The binder covered a surface of a Bacteroidota YCII-related domain-containing protein made up of helices, strands and loops, where methionine, aromatic and proline side chains lay among polar ones. All structures and binding effects described here came from computational prediction and are presumably reasonable estimates, but none was measured.

Target sequence: MSEKKHFYLKLVASRPTFAMDMNNEEKAIMQQHVAYWMDLMNQGKVIVFGPVFDPNGAFGVGIVEASSEEEVKTLIDNDPASKINHYEVYPMKAVLPAK

Starting minibinder (83 residues): MIIEKIETKKYTAFIDKDGDSLYVYSINKKTGRVLKPEEVQKTPFGVLFAIVILEDEKGKIKALALFAKNLEELVEEMKENFK

Here is the predicted structure of the unmutated complex.
Amino acid sequence: MSEKKHFYLKLVASRPTFAMDMNNEEKAIMQQHVAYWMDLMNQGKVIVFGPVFDPNGAFGVGIVEASSEEEVKTLIDNDPASKINHYEVYPMKAVLPAK
Amino acid sequence: MIIEKIETKKYTAFIDKDGDSLYVYSINKKTGRVLKPEEVQKTPFGVLFAIVILEDEKGKIKALALFAKNLEELVEEMKENFK
């Protein structure tokens, strides 16, 4: 089935202090990660993305449109951030503004 | 008030202070276009964060994420990431 589906993606940092103490290699990977997500958004695949500044540990959020969980896995696997942090993925129902 | 000006090959970038808020923006040297200023967020754990929107010479929209522990590091990050 090829209907639109929505997924909540949470990018969980490898340590609670990640946003405060990234080394240069980690910073470079996260720049590639932001570029990757911006490109997905330009393709129309991303509803919203960005960091959440939880005082107990920052994490990333992305809400995507995809046709299947397999497509989402591919998106995650291609994200450079997956080398150093990990994703949690949940299907969701999205209420979007009317066109 | 502009408190830092950073010259790169393609951009002139600024840090502008308006009261308690800091903004980052840039001017494309070739086109003169100013892309939307981005407010620097003062996160609850003391790190400054901004996403800076850029337009390359082909008009493609790009973004840079800047994390810095203070203003001095923010300037360094801008110099290293703006080209």
């Amino acid at each position: 089935m090829s209907e639109k589906k929505h997924f909540y993606l949470k990018l969980v940092a490898s340590r609670p202090t990640f946003a405060m103490d990234m080394n240069n290699e980690e910073k470079a990977i996260m720049q590639q990660h932001v570029a990757y997500w911006m490109d997905l958004m330009n393709q129309g695949k991303v509803i919203v993305f960005g960091p959440v500044f939880d005082p107990n540990g920052a994490f990333g959020v992305g809400i995507v449109e995809a046709s299947s969980e397999e497509e989402v896995k591919t998106l995650i696997d291609n994200d450079p951030a997956s080398k150093i942090n990990h994703y949690e993925v949940y299907p969701m129902k999205a209420v979007l503004p009317a066109k | 008030m502009i408190i830092e000006k950073i010259e790169t090959k393609k951009y002139t970038a600024f840090i502008d202070k308006d009261g308690d808020s800091l903004y980052v923006y840039s001017i494309n040297k070739k086109t003169g276009r100013v892309l939307k200023p981005e407010e620097v967020q003062k996160t609850p754990f003391g790190v400054l964060f901004a996403i800076v929107i850029l337009e390359d010479e082909k008009g493609k929209i790009k973004a840079l994420a800047l994390f810095a522990k203070n203003l001095e590091e923010l300037v360094e990050e801008m110099k290293e990431n703006f080209k």

Initially, the binder's fourth and fifth strands and the loop between them lay against the target around Met20 and Phe53. Its sixth strand ran past target Gln31, and its first helix reached target Lys27. Each candidate was compared with the working design, the best one up to that point. All mutations are in the binder.

## Candidate 1

L54Y replaced a fifth-strand leucine that had no persistent contact with the target. Predicted binding was improved, and this became the working design. Tyr54 made no steady contact either, while binder Val47 lost its packing against target Met20 and binder Glu77 its salt bridge to target Lys27. The contacts did not explain the gain.

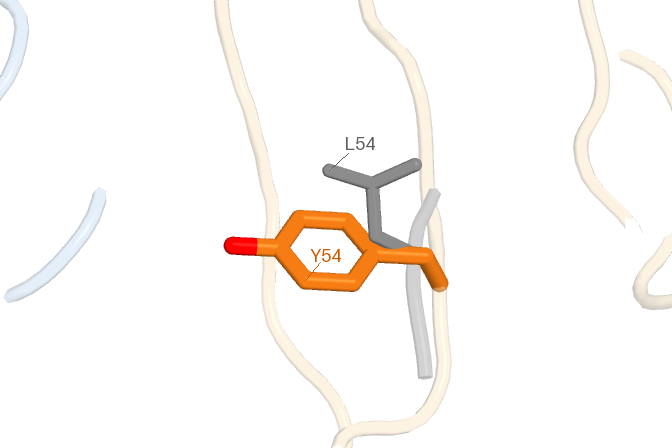
The L54Y site, with the old side chain gray and the new one orange; target residues, blue in these close-ups, are too distant to appear here. In every panel, a dashed line is a polar contact in that particular model; the discussion ignores those that don't recur across predictions.

## Candidate 2

T43V altered a fourth-strand threonine that rested against target Phe53. The candidate ranked lower and was dropped. It could not be placed reliably on the target. Valine is nearly the same size as threonine but has no hydroxyl, so that polar group may have helped to shape the adjoining loop.

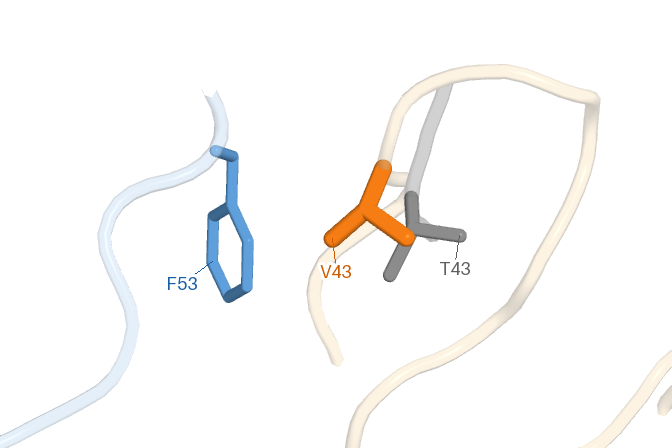
T43V beside target Phe53.

## Candidate 3

K60R/A63V/A65G/F67M changed the sixth strand. Lys60 had formed a salt bridge with target Asp39, Ala63 had touched Met38, and Phe67 had touched Met22; Ala65 had met Val34 and hydrogen-bonded through its backbone to Gln31. Together the mutations were predicted to destabilize the complex severely, and no dependable pose emerged. Glycine may have loosened the strand, or the aromatic ring may have been missed, but the effects could not be separated.

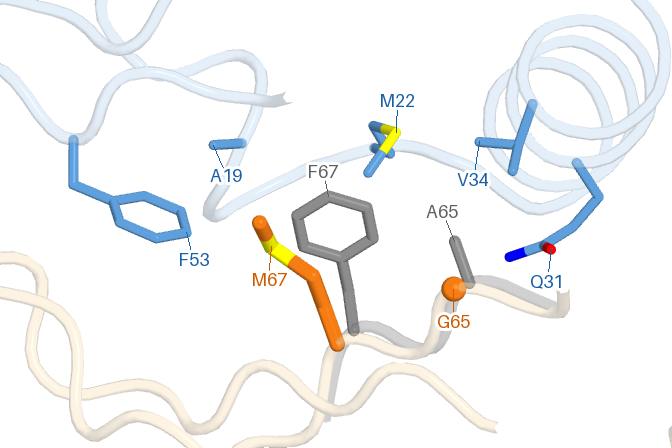
F67M and A65G with target Ala19, Met22, Gln31, Val34 and Phe53.

## Candidate 4

F45S removed a loop phenylalanine nestled among target Met20, Phe53, Asp54, Pro55 and Ala58. The result was a large predicted loss, with the binder's position left uncertain. A small polar serine presumably could not cover the mostly nonpolar surface that the ring had buried.

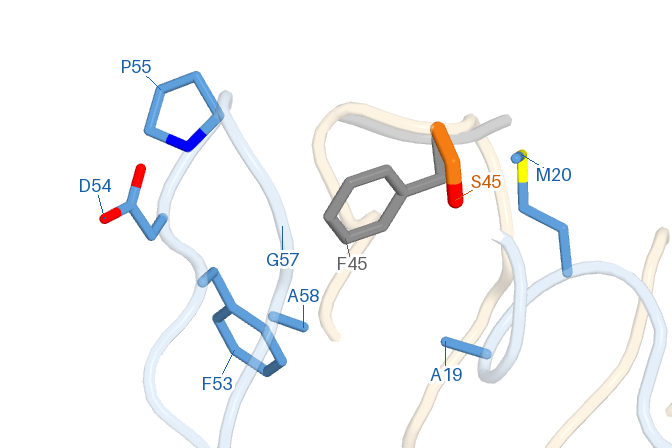
F45S amid target Ala19, Met20, Phe53, Asp54, Pro55, Gly57 and Ala58.

## Candidate 5

I61V/E73T combined changes at sixth-strand Ile61, whose backbone bonded to target Asn42, and helical Glu73, which had no regular target partner. This candidate ranked higher, and both mutations were kept. Val61 preserved the hydrogen bond, and Thr73 stayed clear of the target. Elsewhere, binder Phe67 exchanged target Met22 for Ala19 and Phe53, and the salt bridge from binder Glu77 to target Lys27 returned. A subtle reseating of the binder may have been responsible, though neither mutation could be credited alone.

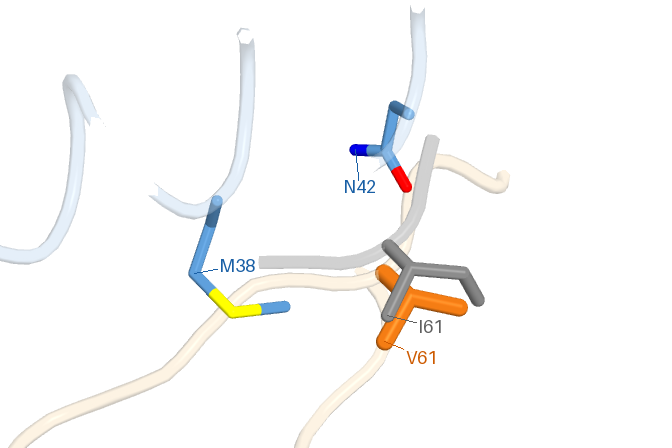
I61V near target Met38 and Asn42.

## Candidate 6

In F45W/V47I/V61H/L64V, the outgoing Phe45 had contacted target Met20, Phe53, Asp54 and Ala58. Val47 had leaned on Met20, Val61 had made the backbone bond to Asn42, and Leu64 had lain against Gln31. The set was predicted to stabilize the complex and was carried forward.

Trp45 extended the packing to target Ala19 and Pro55 and hydrogen-bonded to the backbone of Asp54 and Pro55. Ile47 stayed on Met20, His61 retained the Asn42 bond, and Val64 only grazed Gln31. Tryptophan offers both a broader ring and an NH donor, making it a plausible source of the gain, although it was not introduced by itself.

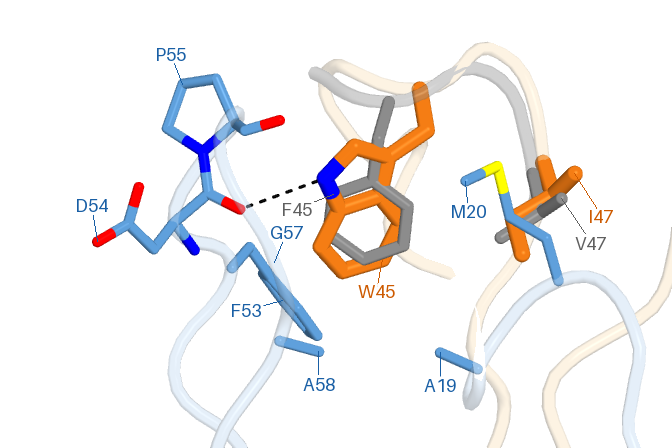
F45W and V47I with target Ala19, Met20, Phe53, Asp54, Pro55, Gly57 and Ala58.

## Candidate 7

E77R reversed the charge of the helical glutamate paired with target Lys27. Predicted binding was sharply reduced, and no convincing arrangement of the complex was found. The likely cause was the replacement of an attraction by repulsion between positive side chains.

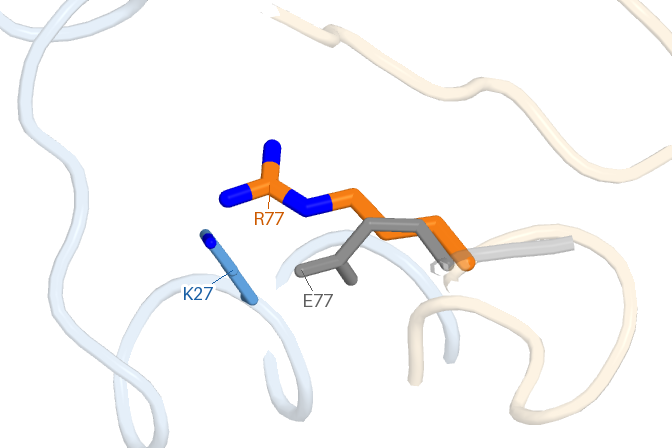
E77R and target Lys27, with the variant laid onto the earlier design's pose.

## Candidate 8

Q41M/A65W replaced fourth-strand Gln41, which touched target Phe53, and Ala65, which met target Val34 and bonded to Gln31. The pair ranked far lower and was discarded. Met41 still touched Phe53, and Trp65 kept the alanine's contacts while reaching target Phe49, Gly50 and Pro51. However, binder Trp45 lost both its packing and its hydrogen bond with target Asp54. The rigid indole at 65 may have pried the binder out of position, although a contribution from Met41 could not be excluded.

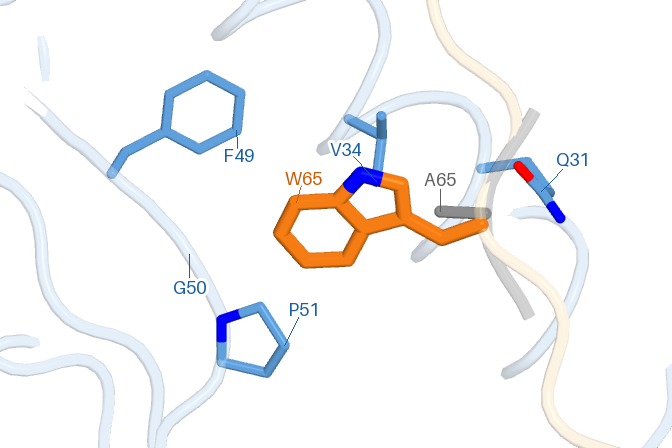
A65W against target Gln31, Val34, Phe49, Gly50 and Pro51.

## Candidate 9

V34K/E77R changed a binder loop valine with no lasting target contact, along with the glutamate that paired with target Lys27. A large predicted loss followed, without a reliable pose. Since E77R had behaved similarly alone, the charge reversal probably sufficed, and little could be learned about Lys34.

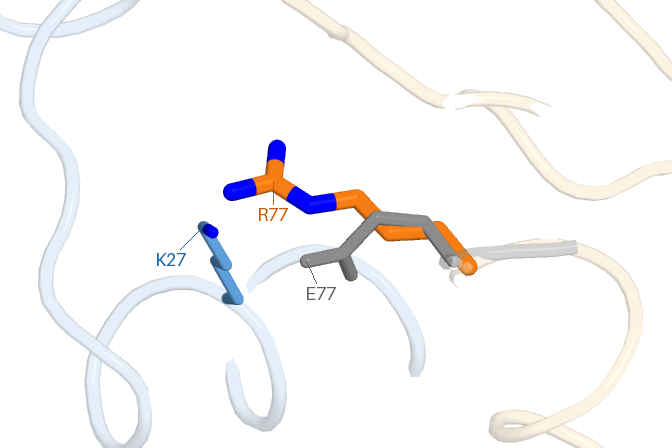
E77R near target Lys27, with this variant superimposed on the earlier design's pose.

## Candidate 10

P44W/W45K/F49T/K60P involved Pro44, which lay on target Phe53 and Pro55, and Trp45, which spanned target Met20 and the loop from Phe53 to Ala58. Binder Phe49 had covered target Pro51 and Phe53, whereas Lys60 by now only brushed Asn42. The combination was predicted to destabilize the complex greatly, and its docking was unresolved. Losing the aromatic rings, burying a charge and putting proline into a strand were all possible causes.

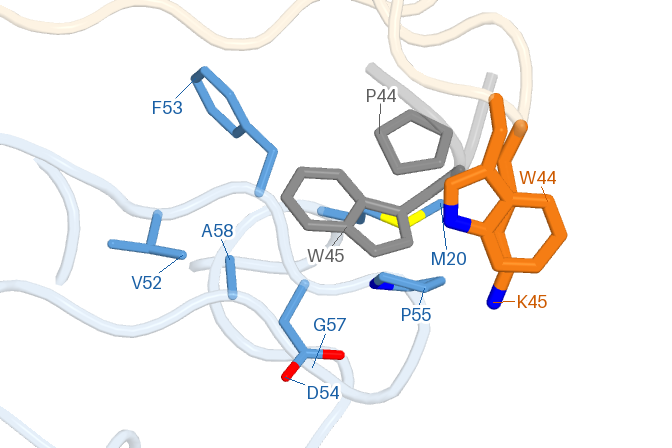
W45K and P44W with target Met20, Val52, Phe53, Asp54, Pro55, Gly57 and Ala58.

## Candidate 11

Q41E/K60E/A63K/L66G altered Gln41 and Ala63, which contacted target Phe53 and Met38 respectively, and Lys60 and Leu66, which skimmed Asn42 and Gln31. Predicted binding was much reduced, and no trustworthy pose remained. A long, charged lysine may have fitted poorly against Met38, and glycine may have weakened the strand, but no single mutation could be blamed.

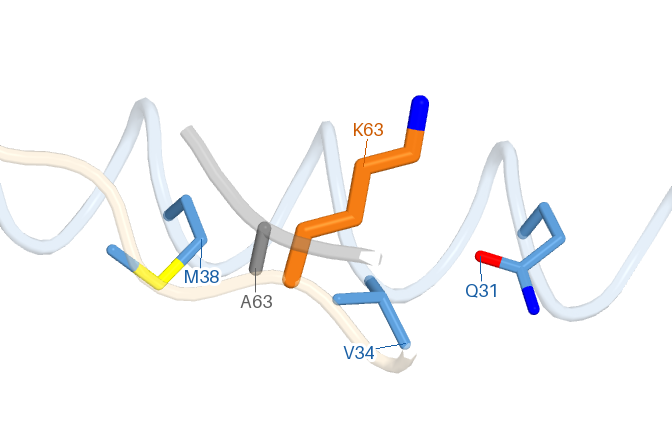
A63K with target Gln31, Val34 and Met38, shown on the earlier design's pose.

## Candidate 12

P44F/I47V/F49M/H61S replaced residues that had engaged target Phe53 and Pro55 (Pro44), Met20 (Ile47), Pro51 and Phe53 (Phe49), and Asn42 (His61). It ranked well below the working design and could not be positioned with confidence. Valine had served at 47 earlier, and the bond at 61 needed only backbone atoms. Suspicion therefore fell mainly on the loss of the loop-stiffening proline or of the ring at 49.

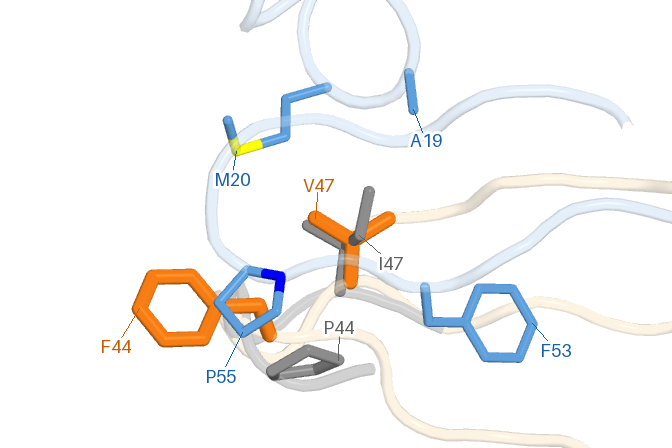
P44F and I47V with target Ala19, Met20, Phe53 and Pro55, overlaid on the earlier design's pose.

## Candidate 13

F67T shortened a sixth-strand residue that packed against target Ala19, Pro51 and Phe53. This single mutation brought a large predicted loss. Thr67 scarcely reached Ala19, and the binder also lost the Trp45 hydrogen bond to target Asp54 and the Glu77 salt bridge to target Lys27. The ring thus appeared both to fill a hydrophobic space and to hold other contacts in register.

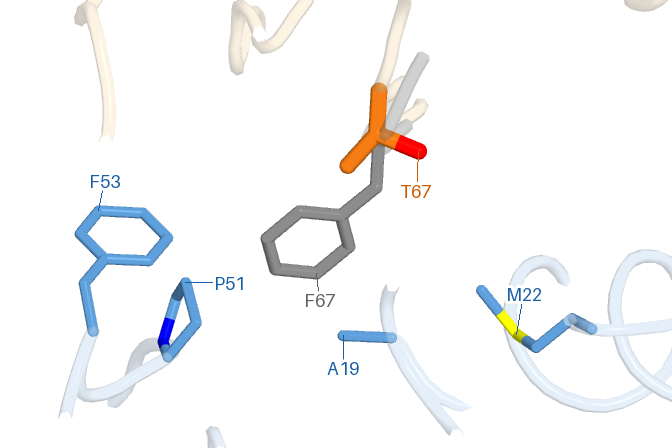
F67T among target Ala19, Met22, Pro51 and Phe53.

## Candidate 14

A65M lengthened the alanine that touched target Val34 and made a backbone bond to Gln31. The mutation was predicted to stabilize the complex and entered the working design. Met65 kept those interactions and added packing against target Phe49 and Pro51. Tryptophan had reached the same patch in candidate 8, but the slimmer, flexible methionine apparently filled it without disturbing the rest of the interface.

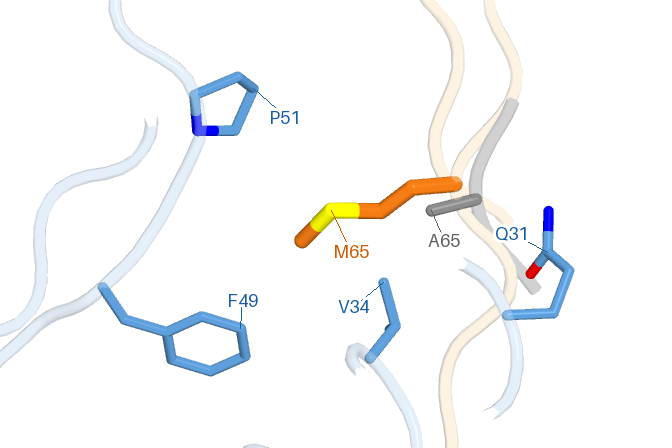
A65M with target Gln31, Val34, Phe49 and Pro51.

## Candidate 15

Q41A/W45D/H61N/F67A changed Gln41, on target Phe53; Trp45, against Met20 and the Phe53–Ala58 loop; His61, bonded to Asn42; and Phe67, on Ala19 and Phe53. Predicted binding was greatly reduced. Ala41 and Asn61 maintained their predecessors' contacts, but Asp45 retained only Met20, and Ala67 hardly met Ala19. Removal of the aromatic rings was the likeliest explanation, perhaps compounded by a negative charge near target Asp54.

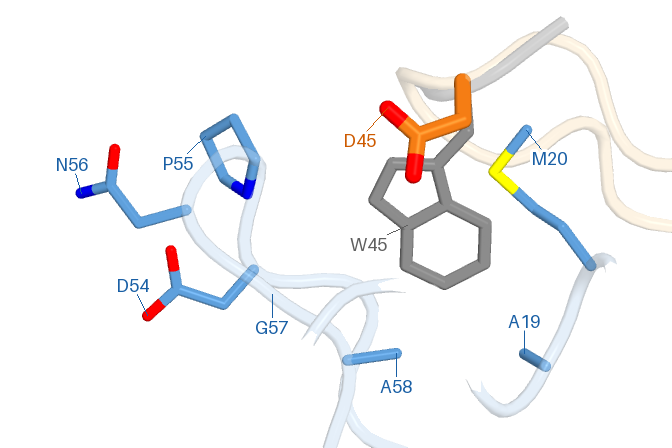
W45D with target Ala19, Met20, Asp54, Pro55, Asn56, Gly57 and Ala58.

## Candidate 16

W45V replaced the tryptophan that packed against target Met20, Phe53, Asp54, Pro55 and Ala58 and bonded to the backbone of Asp54 and Pro55. The candidate ranked far lower and was set aside. Val45 touched only Pro55 and formed no hydrogen bond to that loop. Taken with the serine result, this suggested that the site needed a broad ring and that hydrophobicity alone was insufficient.

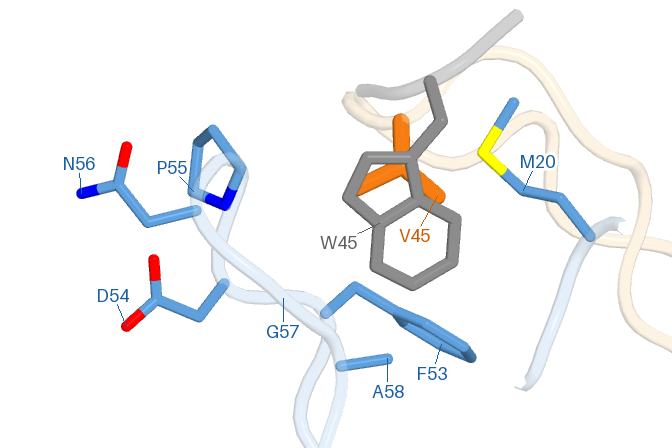
W45V with target Met20, Phe53, Asp54, Pro55, Asn56, Gly57 and Ala58.

## Final design

The best design overall was candidate 14, which differed from the start by F45W/V47I/L54Y/I61H/L64V/A65M/E73T. It ranked far higher than the starting binder, and its interface was predicted with confidence.

Final sequence: MIIEKIETKKYTAFIDKDGDSLYVYSINKKTGRVLKPEEVQKTPWGILFAIVIYEDEKGKHKAVMLFAKNLETLVEEMKENFK

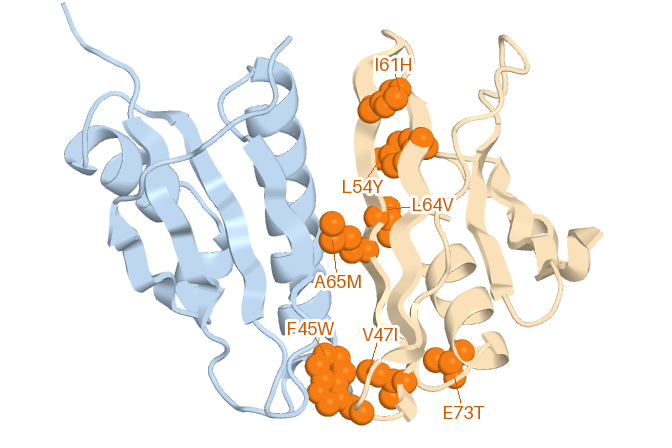
The final complex, with the target pale blue, the binder pale orange and side chains that differ from the start as orange spheres.

The predictions favored a hydrophobic interface centered on target Phe53, which was surrounded by binder Gln41, Thr43, Pro44, Trp45, Phe49 and Phe67. Position 45 called for a large aromatic residue, with tryptophan also bonding to the target's loop backbone. Position 67 favored phenylalanine against target Ala19 and Phe53, and position 65 a flexible methionine reaching target Val34, Phe49 and Pro51. Binder Ile47 on target Met20 and Ala63 on target Met38 completed the packing.

The favored polar contacts were an acidic side chain at binder position 77 opposite target Lys27, and backbone hydrogen bonds from binder positions 61 and 65 to target Asn42 and Gln31. The predictions argued against small residues at 45 or 67, a positive charge at 77 and valine at 43. On weaker evidence from combined mutations, they also discouraged charge at 45 or 63, tryptophan at 65, replacement of binder Pro44 or Phe49, and glycine or proline in the sixth strand.